Interviewer: What is the target?

Designer: A small hydrophilic bacterial protein, or possibly one domain of it. The site is a largely helical surface rich in acidic side chains, with a loop carrying a histidine.

Interviewer: The target sequence is: MSGYSKEKADKLIAQHEANAAKIQQEADDLNTSGGTHPGKNAEVAELERDAQRARDKAAAVKELKKHHGD

The starting binder, a nanobody, is: QVQLVESGGGLVQAGDSLRLACAASGITSDRVFMGWFRQAPGKEREYIARISSSGLSSYYADSVKGRYTISRDNAKNTAYLQMNSLKPEDTANYYCAAREIQIIGGGKEGYDYWGQGTQVTVSS

Predicted complex (target, then binder):
């Protein structure tokens, strides 16, 4: 009860989505850069995974919000 | 002119922690990945950690994963390396490096700017 509010949930969703967008942009920038190096694909993949983890966190809060009728 | 200055090295005992800092100046791009390398005597330089421009994504070599944490404070243009559970084999000169991510052609392999290094010595 005391831990949940719609306003806190909305802020948290927005933060996780903003984080995901920033990380995804970093992955896209790296992927389209003109340089090559042995670890580039692994580095892009790591950024993509971190972006997805941020999206998953946003989805989890959205589900919590739904459970509270918001 | 771009300048990277490492600090925080020293002599510690096995099991101790240290926090390294890398203060950057002269970098004008907001697309800058920062990394840490180390080189022990007689060995090749090892790429050990990297943090993305936003500070939201990090990479670690297997040799340090779980013990080291990279972070950055973009307001101060500074990257940090928190090193925990230090072992004698972590003894090395530690270098900060910075890489600008260029979207259009001409990108180069590796890192563009390098610090002078800070020595970390871990006694058994």
């Amino acid at each position: 009860m005391s831990g949940y509010s719609k306003e806190k949930a909305d802020k948290l969703i927005a933060q996780h989505e903003a984080n995901a967008a920033k990380i995804q942009q970093e992955a896209d920038d790296l992927n389209t850069s003109g340089g090559t190096h042995p670890g580039k694909n692994a580095e892009v993949a790591e950024l993509e995974r971190d972006a997805q983890r941020a999206r998953d966190k946003a989805a989890a809060v959205k589900e919590l919000k739904k459970h509270h009728g918001d | 002119q771009v300048q990277l200055v490492e600090s925080g090295g020293g002599l510690v005992q096995a099991g101790d922690s240290l926090r390294l800092a890398c203060a950057a100046s002269g970098i004008t791009s907001d697309r800058v990945f920062m990394g840490w390398f180390r080189q022990a005597p007689g060995k090749e330089r090892e790429y050990i950690a990297r943090i993305s421009s936003s500070g939201l994504s990090s990479y670690y070599a297997d040799s340090v994963k779980g013990r080291y944490t990279i972070s950055r404070d973009n307001a101060k243009n500074t990257a940090y390396l928190q090193m925990n559970s230090l072992k004698p084999e972590d003894t090395a000169n530690y270098y900060c490096a910075a890489r600008e991510i260029q979207i259009i052609g001409g990108g180069k392999e590796g890192y563009d700017y390098w610090g002078q290094g800070t020595q970390v010595t871990v006694s058994s």

How should we read the results?

Designer: Every structure and binding outcome is a prediction from a modelled interface, not a measurement. Residues are numbered sequentially along each chain, without an antibody scheme. Each trial modifies the template, meaning the best design so far.

Interviewer: We begin with the binder's leucine 56 to glycine and glutamate 109 to lysine. Leu56, in CDR2, rests against target Asn19, Lys22 and Ile23. Glu109, in CDR3, touches target Thr36 and His37 and hydrogen-bonds to the latter's backbone.

Designer: The variant scores far below the template, with no reliable placement on the target. Glycine removes a hydrophobic contact and lysine reverses a charge; either could be responsible.

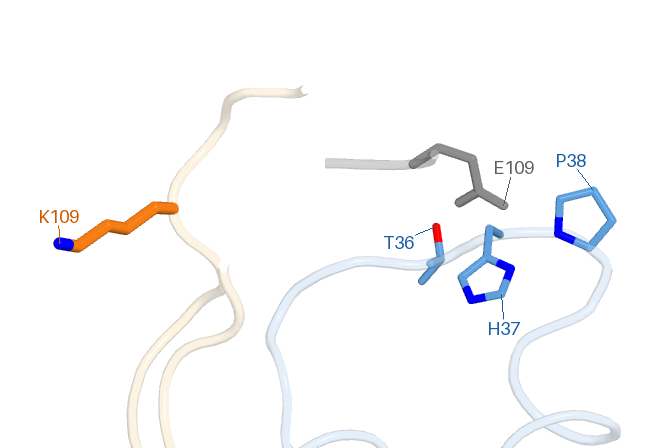
Glutamate 109 to lysine, overlaid on the template's pose near target Thr36, His37 and Pro38, with the old side chain gray, the new orange and target residues blue. These views use one predicted model apiece and draw its polar contacts as dashes; a bond that most other predictions lack is treated as absent in the text.

Interviewer: What about arginine 31 to serine and glycine 106 to alanine? Arg31, in CDR1, forms a salt bridge with target Asp29, while Gly106 grazes target Gly34.

Designer: Predicted binding is much weaker, and the pose is uncertain. Serine may be too short to reach the target, or alanine may restrict CDR3.

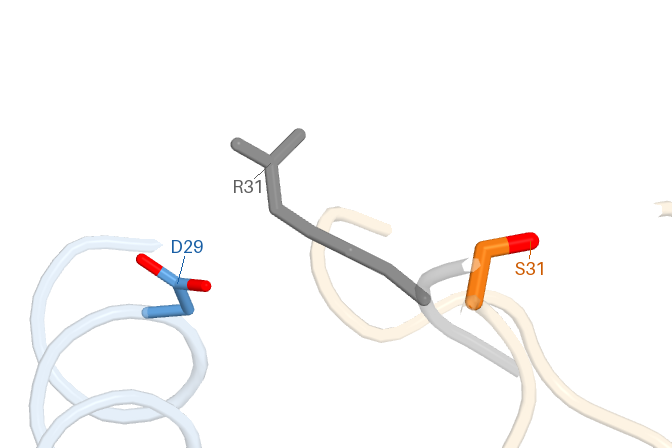
Arginine 31 to serine, beside target Asp29.

Interviewer: Next come serine 53 to asparagine and glycine 107 to serine. Ser53's backbone hydrogen-bonds to target Glu26, and Gly107 brushes target Gly34 and Gly35.

Designer: That ranks far lower. Asn53 only leans on Glu26, and Ser107 makes no lasting contact. The binder also loses Arg31's salt bridge and two CDR3 contacts with target Asp29 and Leu30, suggesting that the disturbance spreads.

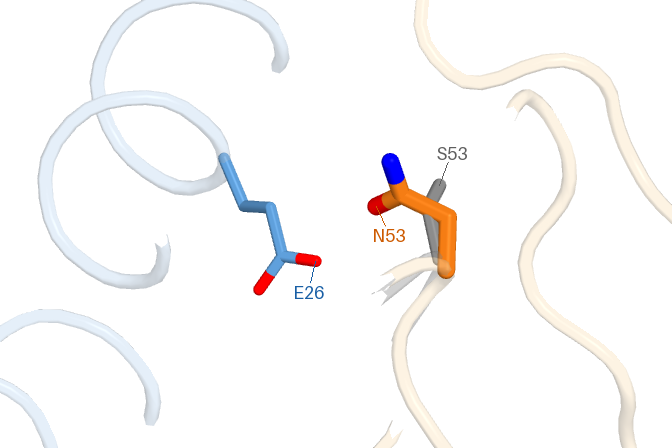
Serine 53 to asparagine, beside target Glu26.

Interviewer: And leucine 56 to glutamine with serine 58 to glycine? Leu56 covers the patch around target Ile23, and Ser58 skims target Glu46 and Asp50.

Designer: The modelled interaction gets much weaker, leaving no dependable pose. Both replacements of Leu56 remove its hydrophobic side chain, which may matter, though neither comes alone.

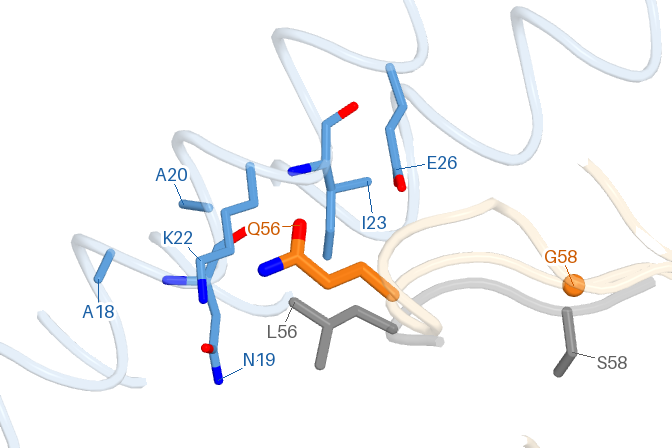
Leucine 56 to glutamine and serine 58 to glycine, overlaid on the template's pose near target Asn19, Lys22 and Ile23.

Interviewer: Consider serine 57 to asparagine and glutamate 109 to threonine. Ser57 hydrogen-bonds to target Asp50, and Glu109 holds the target loop at His37.

Designer: It falls far below the template, and the docking is unresolved. Both new residues can hydrogen-bond, but their different reach may spoil the geometry.

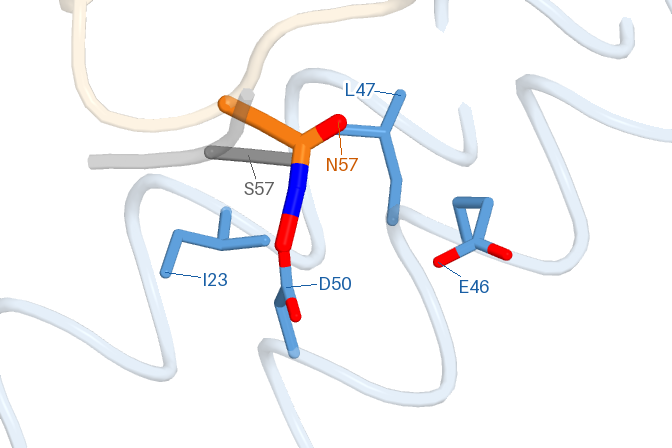
Serine 57 to asparagine, near target Leu47 and Asp50.

Interviewer: How about serine 53 to tryptophan with arginine 99 to methionine? Ser53 binds target Glu26 through its backbone. Arg99, in CDR3, hydrogen-bonds to target His37 and forms a salt bridge with Glu43.

Designer: Predicted binding weakens sharply, and no convincing complex emerges. Tryptophan may crowd the CDR2 turn, and methionine cannot reproduce arginine's polar contacts.

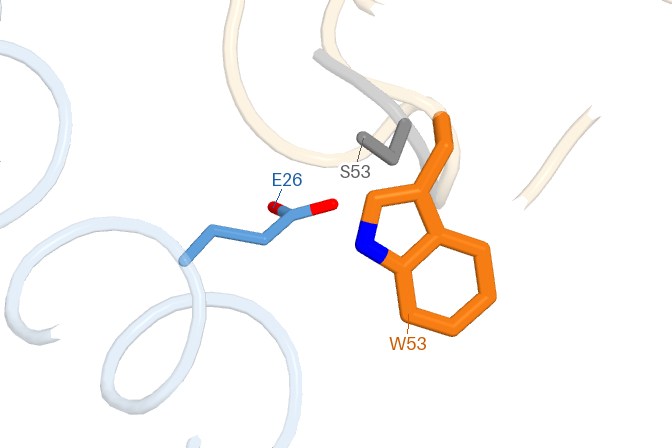
Serine 53 to tryptophan, overlaid on the template's pose beside target Glu26.

Interviewer: What happens with serine 57 to isoleucine and serine 58 to glutamine? The first bonds to target Asp50; the second lightly touches it and Glu46.

Designer: The pair scores far lower, without a trustworthy pose. Isoleucine has no hydroxyl to offer the carboxylate, and both replacements add bulk, perhaps too much.

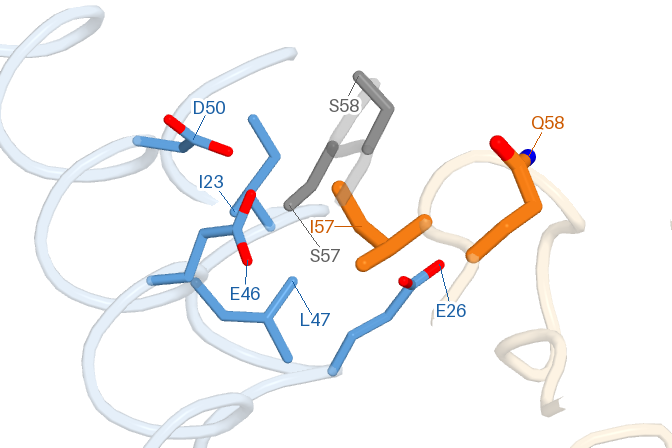
Serine 57 to isoleucine and serine 58 to glutamine, near target Glu46, Leu47 and Asp50.

Interviewer: Now serine 52 to asparagine and serine 58 to threonine. Ser52 hydrogen-bonds to target Glu26, while Ser58 sits at the interface's edge.

Designer: Modest as they are, these rank much lower and leave the placement unclear. Binder Ser52, Ser53 and Ser54 all bond to Glu26, so that cluster may have little spare room.

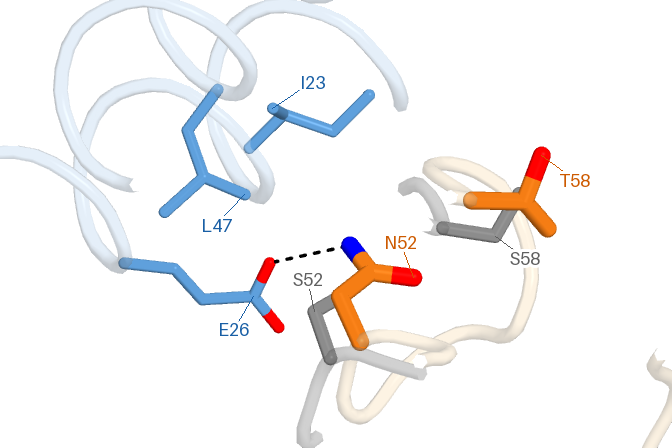
Serine 52 to asparagine and serine 58 to threonine, near target Ile23, Glu26 and Leu47.

Interviewer: Take arginine 99 to glutamate with glycine 110 to serine. Arg99 engages target His37 and Glu43; Gly110 has no regular partner.

Designer: The modelled interaction gets stronger, and this becomes the template. The pose shifts: Glu99 hydrogen-bonds to target Ser33, and Ser110 grazes the same stretch. Binder Phe33 gains target Glu26 and Leu30, and framework Tyr47 meets target His37, while binder Ile103 and Glu109 lose contacts. The new seating seems to outweigh the lost salt bridge, though neither replacement can take sole credit.

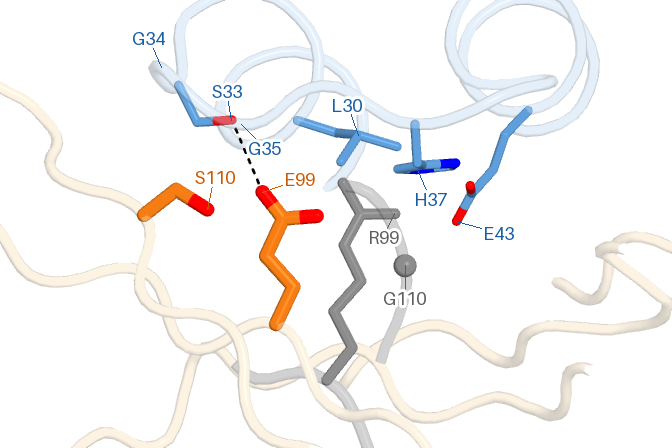
Arginine 99 to glutamate and glycine 110 to serine, near target Ser33, His37 and Glu43.

Interviewer: From there, what of isoleucine 101 to proline and serine 110 to glycine? Ile101 lies against target Asp29 and Ser33, and Ser110 just reaches target Ser33 through Gly35.

Designer: Predicted binding is far weaker, with no settled pose. Proline constrains the backbone and glycine loosens it, so either could reshape CDR3.

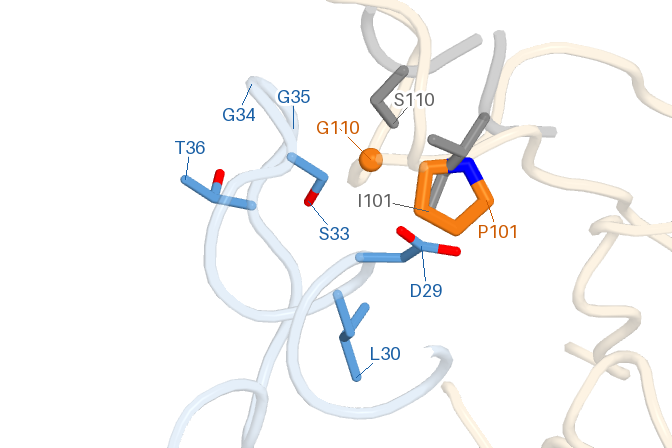
Isoleucine 101 to proline and serine 110 to glycine, near target Asp29, Leu30 and Ser33.

Interviewer: Then arginine 31 to methionine and glutamine 102 to lysine? Arg31 now hydrogen-bonds to target Gln25 besides pairing with Asp29. Gln102 has no consistent contact.

Designer: This scores above the template, and both are carried forward. Met31 lies across target Glu26 and Asp29, Lys102 stays clear, and binder Ser52 loses its packing on Glu26. Methionine's flexible chain may fit the helix surface well, while lysine may preserve general attraction to this acidic face.

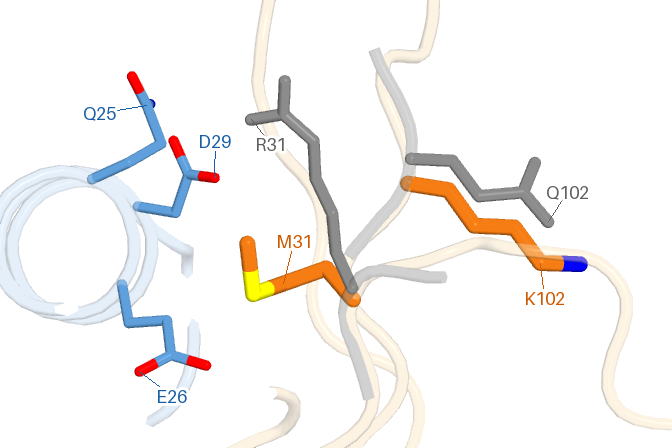
Arginine 31 to methionine and glutamine 102 to lysine, with target Gln25, Glu26 and Asp29.

Interviewer: Next, serine 52 to arginine and isoleucine 101 to serine. Ser52 bonds to target Glu26, and Ile101 covers target Asp29, Leu30 and Ser33.

Designer: The ranking drops steeply, and the pose becomes unreliable. Arginine's charge suits glutamate, but its size may not fit here, and serine gives up isoleucine's hydrophobic surface.

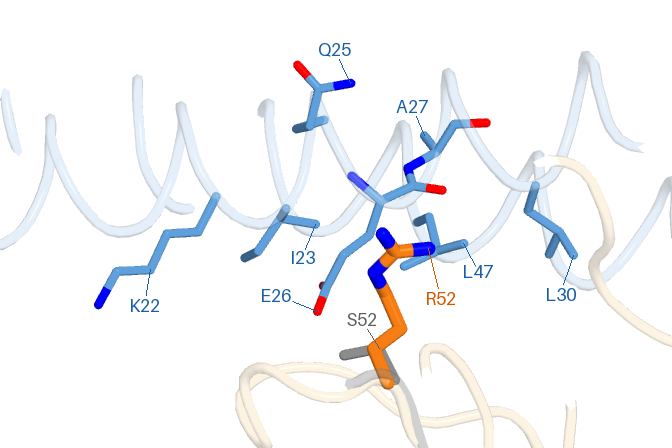
Serine 52 to arginine, overlaid on the template's pose near target Ile23, Glu26 and Leu30.

Interviewer: What about arginine 50 to alanine with tyrosine 59 to phenylalanine, both in CDR2? Arg50 hydrogen-bonds to target His37 and forms a salt bridge with Glu43. Tyr59 rests on target Ala42 and Glu43.

Designer: The modelled interaction is much weaker, with no clear docking. Losing arginine's two polar links seems the likelier cause, since phenylalanine removes only a hydroxyl.

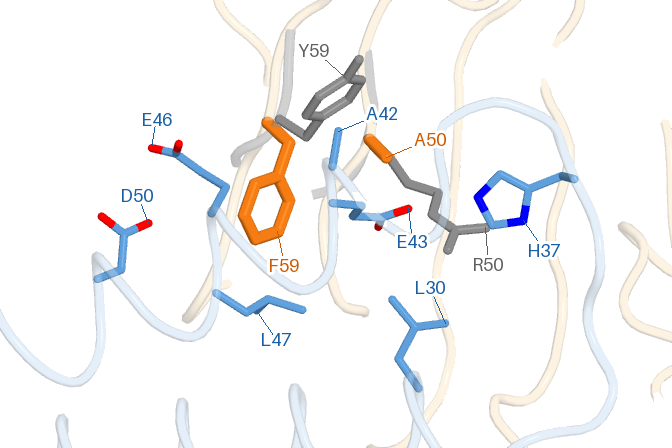
Arginine 50 to alanine and tyrosine 59 to phenylalanine, overlaid on the template's pose near target His37, Ala42 and Glu43.

Interviewer: And phenylalanine 33 to leucine with serine 52 to histidine? Phe33, in CDR1, contacts target Glu26, Leu30 and Leu47, and Ser52 bonds to Glu26.

Designer: It scores far below the template and finds no secure placement. Leucine may underfill the ring's space, and histidine is another bulky substitute for Ser52.

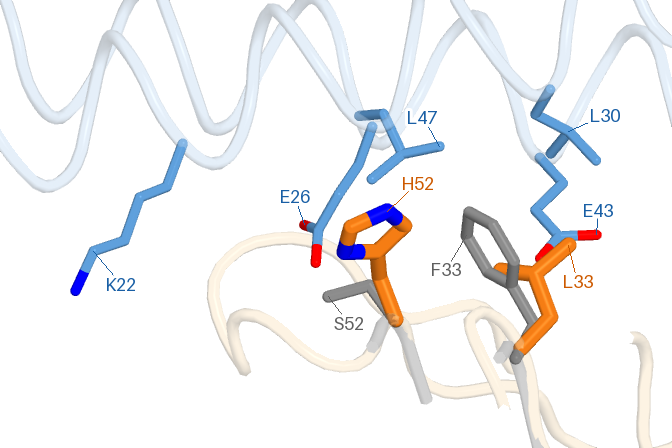
Phenylalanine 33 to leucine and serine 52 to histidine, overlaid on the template's pose near target Glu26, Leu30 and Leu47.

Interviewer: Suppose tyrosine 59 to phenylalanine comes with glycine 107 to lysine. Tyr59 touches target Ala42 and Glu43, while Gly107 now lacks a steady partner.

Designer: Predicted binding is stronger, making this the template. Phe59 packs against target Glu43, Glu46 and Leu47, and Lys107 makes no stable contact. Framework Phe37 gains target His37, though binder Ser57 loses some packing. The less polar ring may settle better beside Leu47, and the added charge may help from a distance. This also points to Ala50 as the earlier problem.

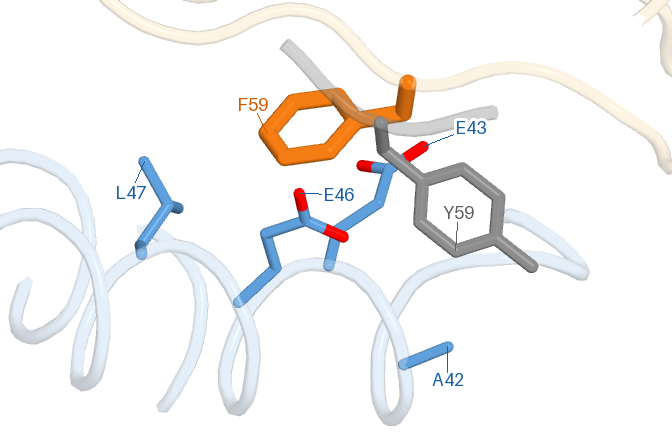
Tyrosine 59 to phenylalanine, near target Ala42, Glu43, Glu46 and Leu47.

Interviewer: How do methionine 31 to arginine and phenylalanine 33 to histidine fare? Met31 lies along target Gln25, Glu26 and Asp29; Phe33 reaches target Glu26, Leu30 and Leu47.

Designer: They rank far lower, and the complex is poorly defined. Earlier templates accommodate Arg31, so suspicion falls on placing polar histidine against two leucines.

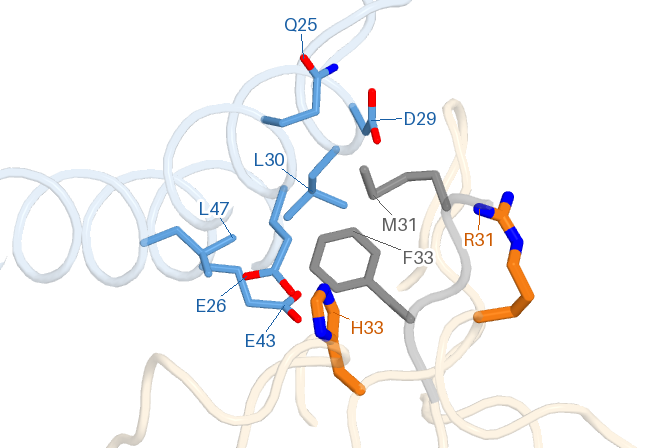
Methionine 31 to arginine and phenylalanine 33 to histidine, near target Asp29, Leu30 and Leu47.

Interviewer: What of serine 57 to asparagine with phenylalanine 59 to tyrosine? Ser57 bonds to target Asp50, and Phe59 covers target Glu43, Glu46 and Leu47.

Designer: The modelled interaction weakens greatly. Asn57 keeps the bond and touches Leu47, while Tyr59 returns to target Ala42 and Glu43. Binder Glu99 and Lys108 gain hydrogen bonds, but Met31, Phe33 and Phe37 each lose a contact. The lost packing apparently matters more.

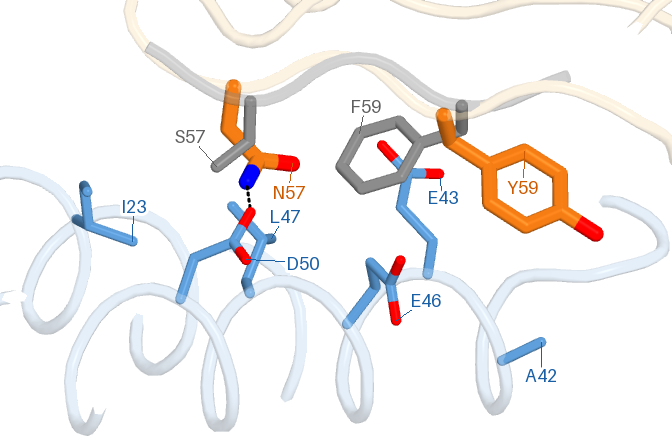
Serine 57 to asparagine and phenylalanine 59 to tyrosine, near target Glu43, Leu47 and Asp50.

Interviewer: Consider methionine 31 to tryptophan and serine 110 to glycine. Met31 lines the helix near target Asp29, and Ser110 now shares a backbone hydrogen bond with target Ser33.

Designer: Predicted binding is much weaker. The pose shifts, Trp31 finds no steady contact, and Gly110 only brushes the target. Binder Phe33 loses target Glu26, and both framework rings leave target His37. A rigid, bulky ring or a looser loop could each unseat the binder.

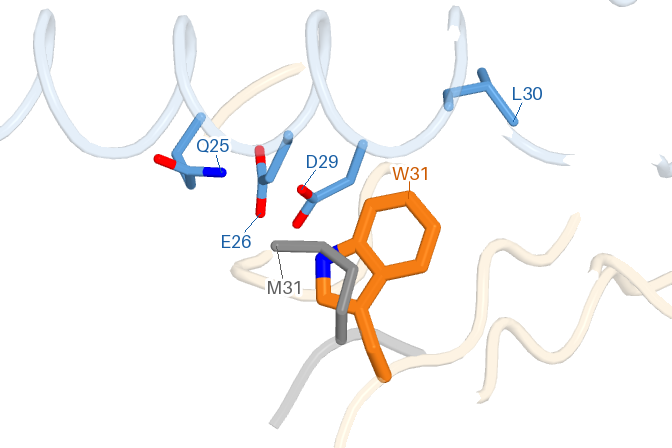
Methionine 31 to tryptophan, near target Gln25, Glu26 and Asp29.

Interviewer: And glutamate 99 to serine with lysine 108 to arginine? Glu99 lightly touches target Leu30, Ser33, Gly35 and His37. Lys108 forms a salt bridge with target Asp29.

Designer: This scores far below the template. Arg108 keeps the bridge and adds target Ser33 and Gly34, and binder Ser57 regains packing on target Asp50, while Ser99 only grazes His37. However, Met31 loses target Gln25, and both framework rings lose His37, which may outweigh the gains.

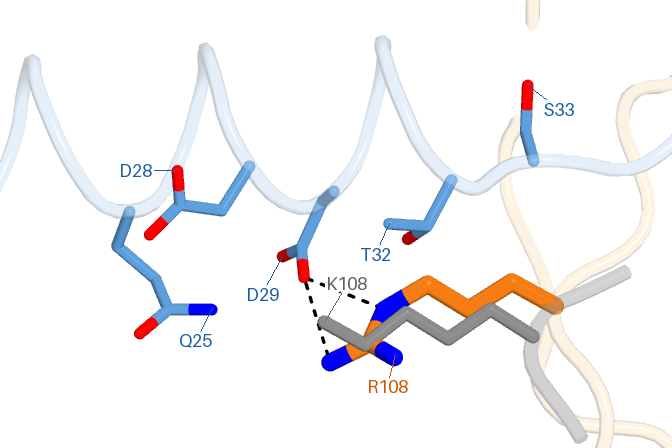
Lysine 108 to arginine, near target Asp29, Thr32 and Ser33.

Interviewer: Which design comes out best overall?

Designer: The template carrying Met31, Phe59, Glu99, Lys102, Lys107 and Ser110. It ranks far above the start, with a confidently predicted interface.

Its sequence is: QVQLVESGGGLVQAGDSLRLACAASGITSDMVFMGWFRQAPGKEREYIARISSSGLSSFYADSVKGRYTISRDNAKNTAYLQMNSLKPEDTANYYCAAEEIKIIGGKKESYDYWGQGTQVTVSS

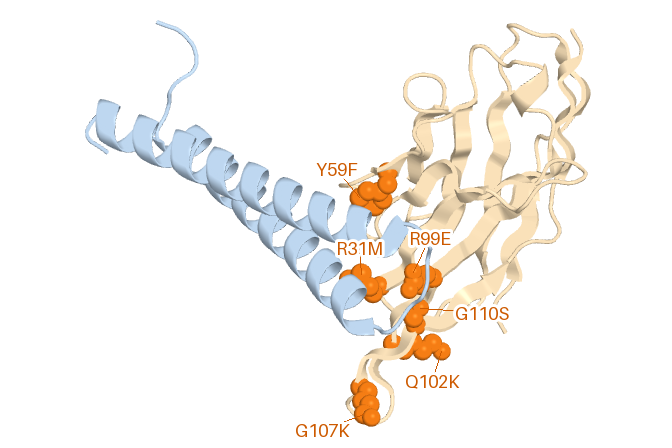
The final complex, with the target pale blue, the binder pale orange and side chains that differ from the start as orange spheres.

Interviewer: So what does this target want from a binder?

Designer: The predictions favor small hydrogen-bonding residues against its acids: binder Ser52, Ser53 and Ser54 around target Glu26, and Ser57 at target Asp50. Binder Arg50 and Lys108 supply salt bridges to target Glu43 and Asp29.

They also favor hydrophobic packing: binder Phe33 on target Leu30 and Leu47, Phe59 on Leu47, Leu56 on Ile23, Ile101 on Leu30, and flexible Met31 along the helix. Framework Phe37 and Tyr47 meet target His37, while binder Ser110, introduced alongside Glu99, holds target Ser33.

Since replacements come in pairs, individual roles remain inferences. Still, the predictions argue against enlarging the CDR2 serines, shrinking the hydrophobic contacts or making them polar, removing Arg50, and trading the packing on target His37 for extra hydrogen bonds.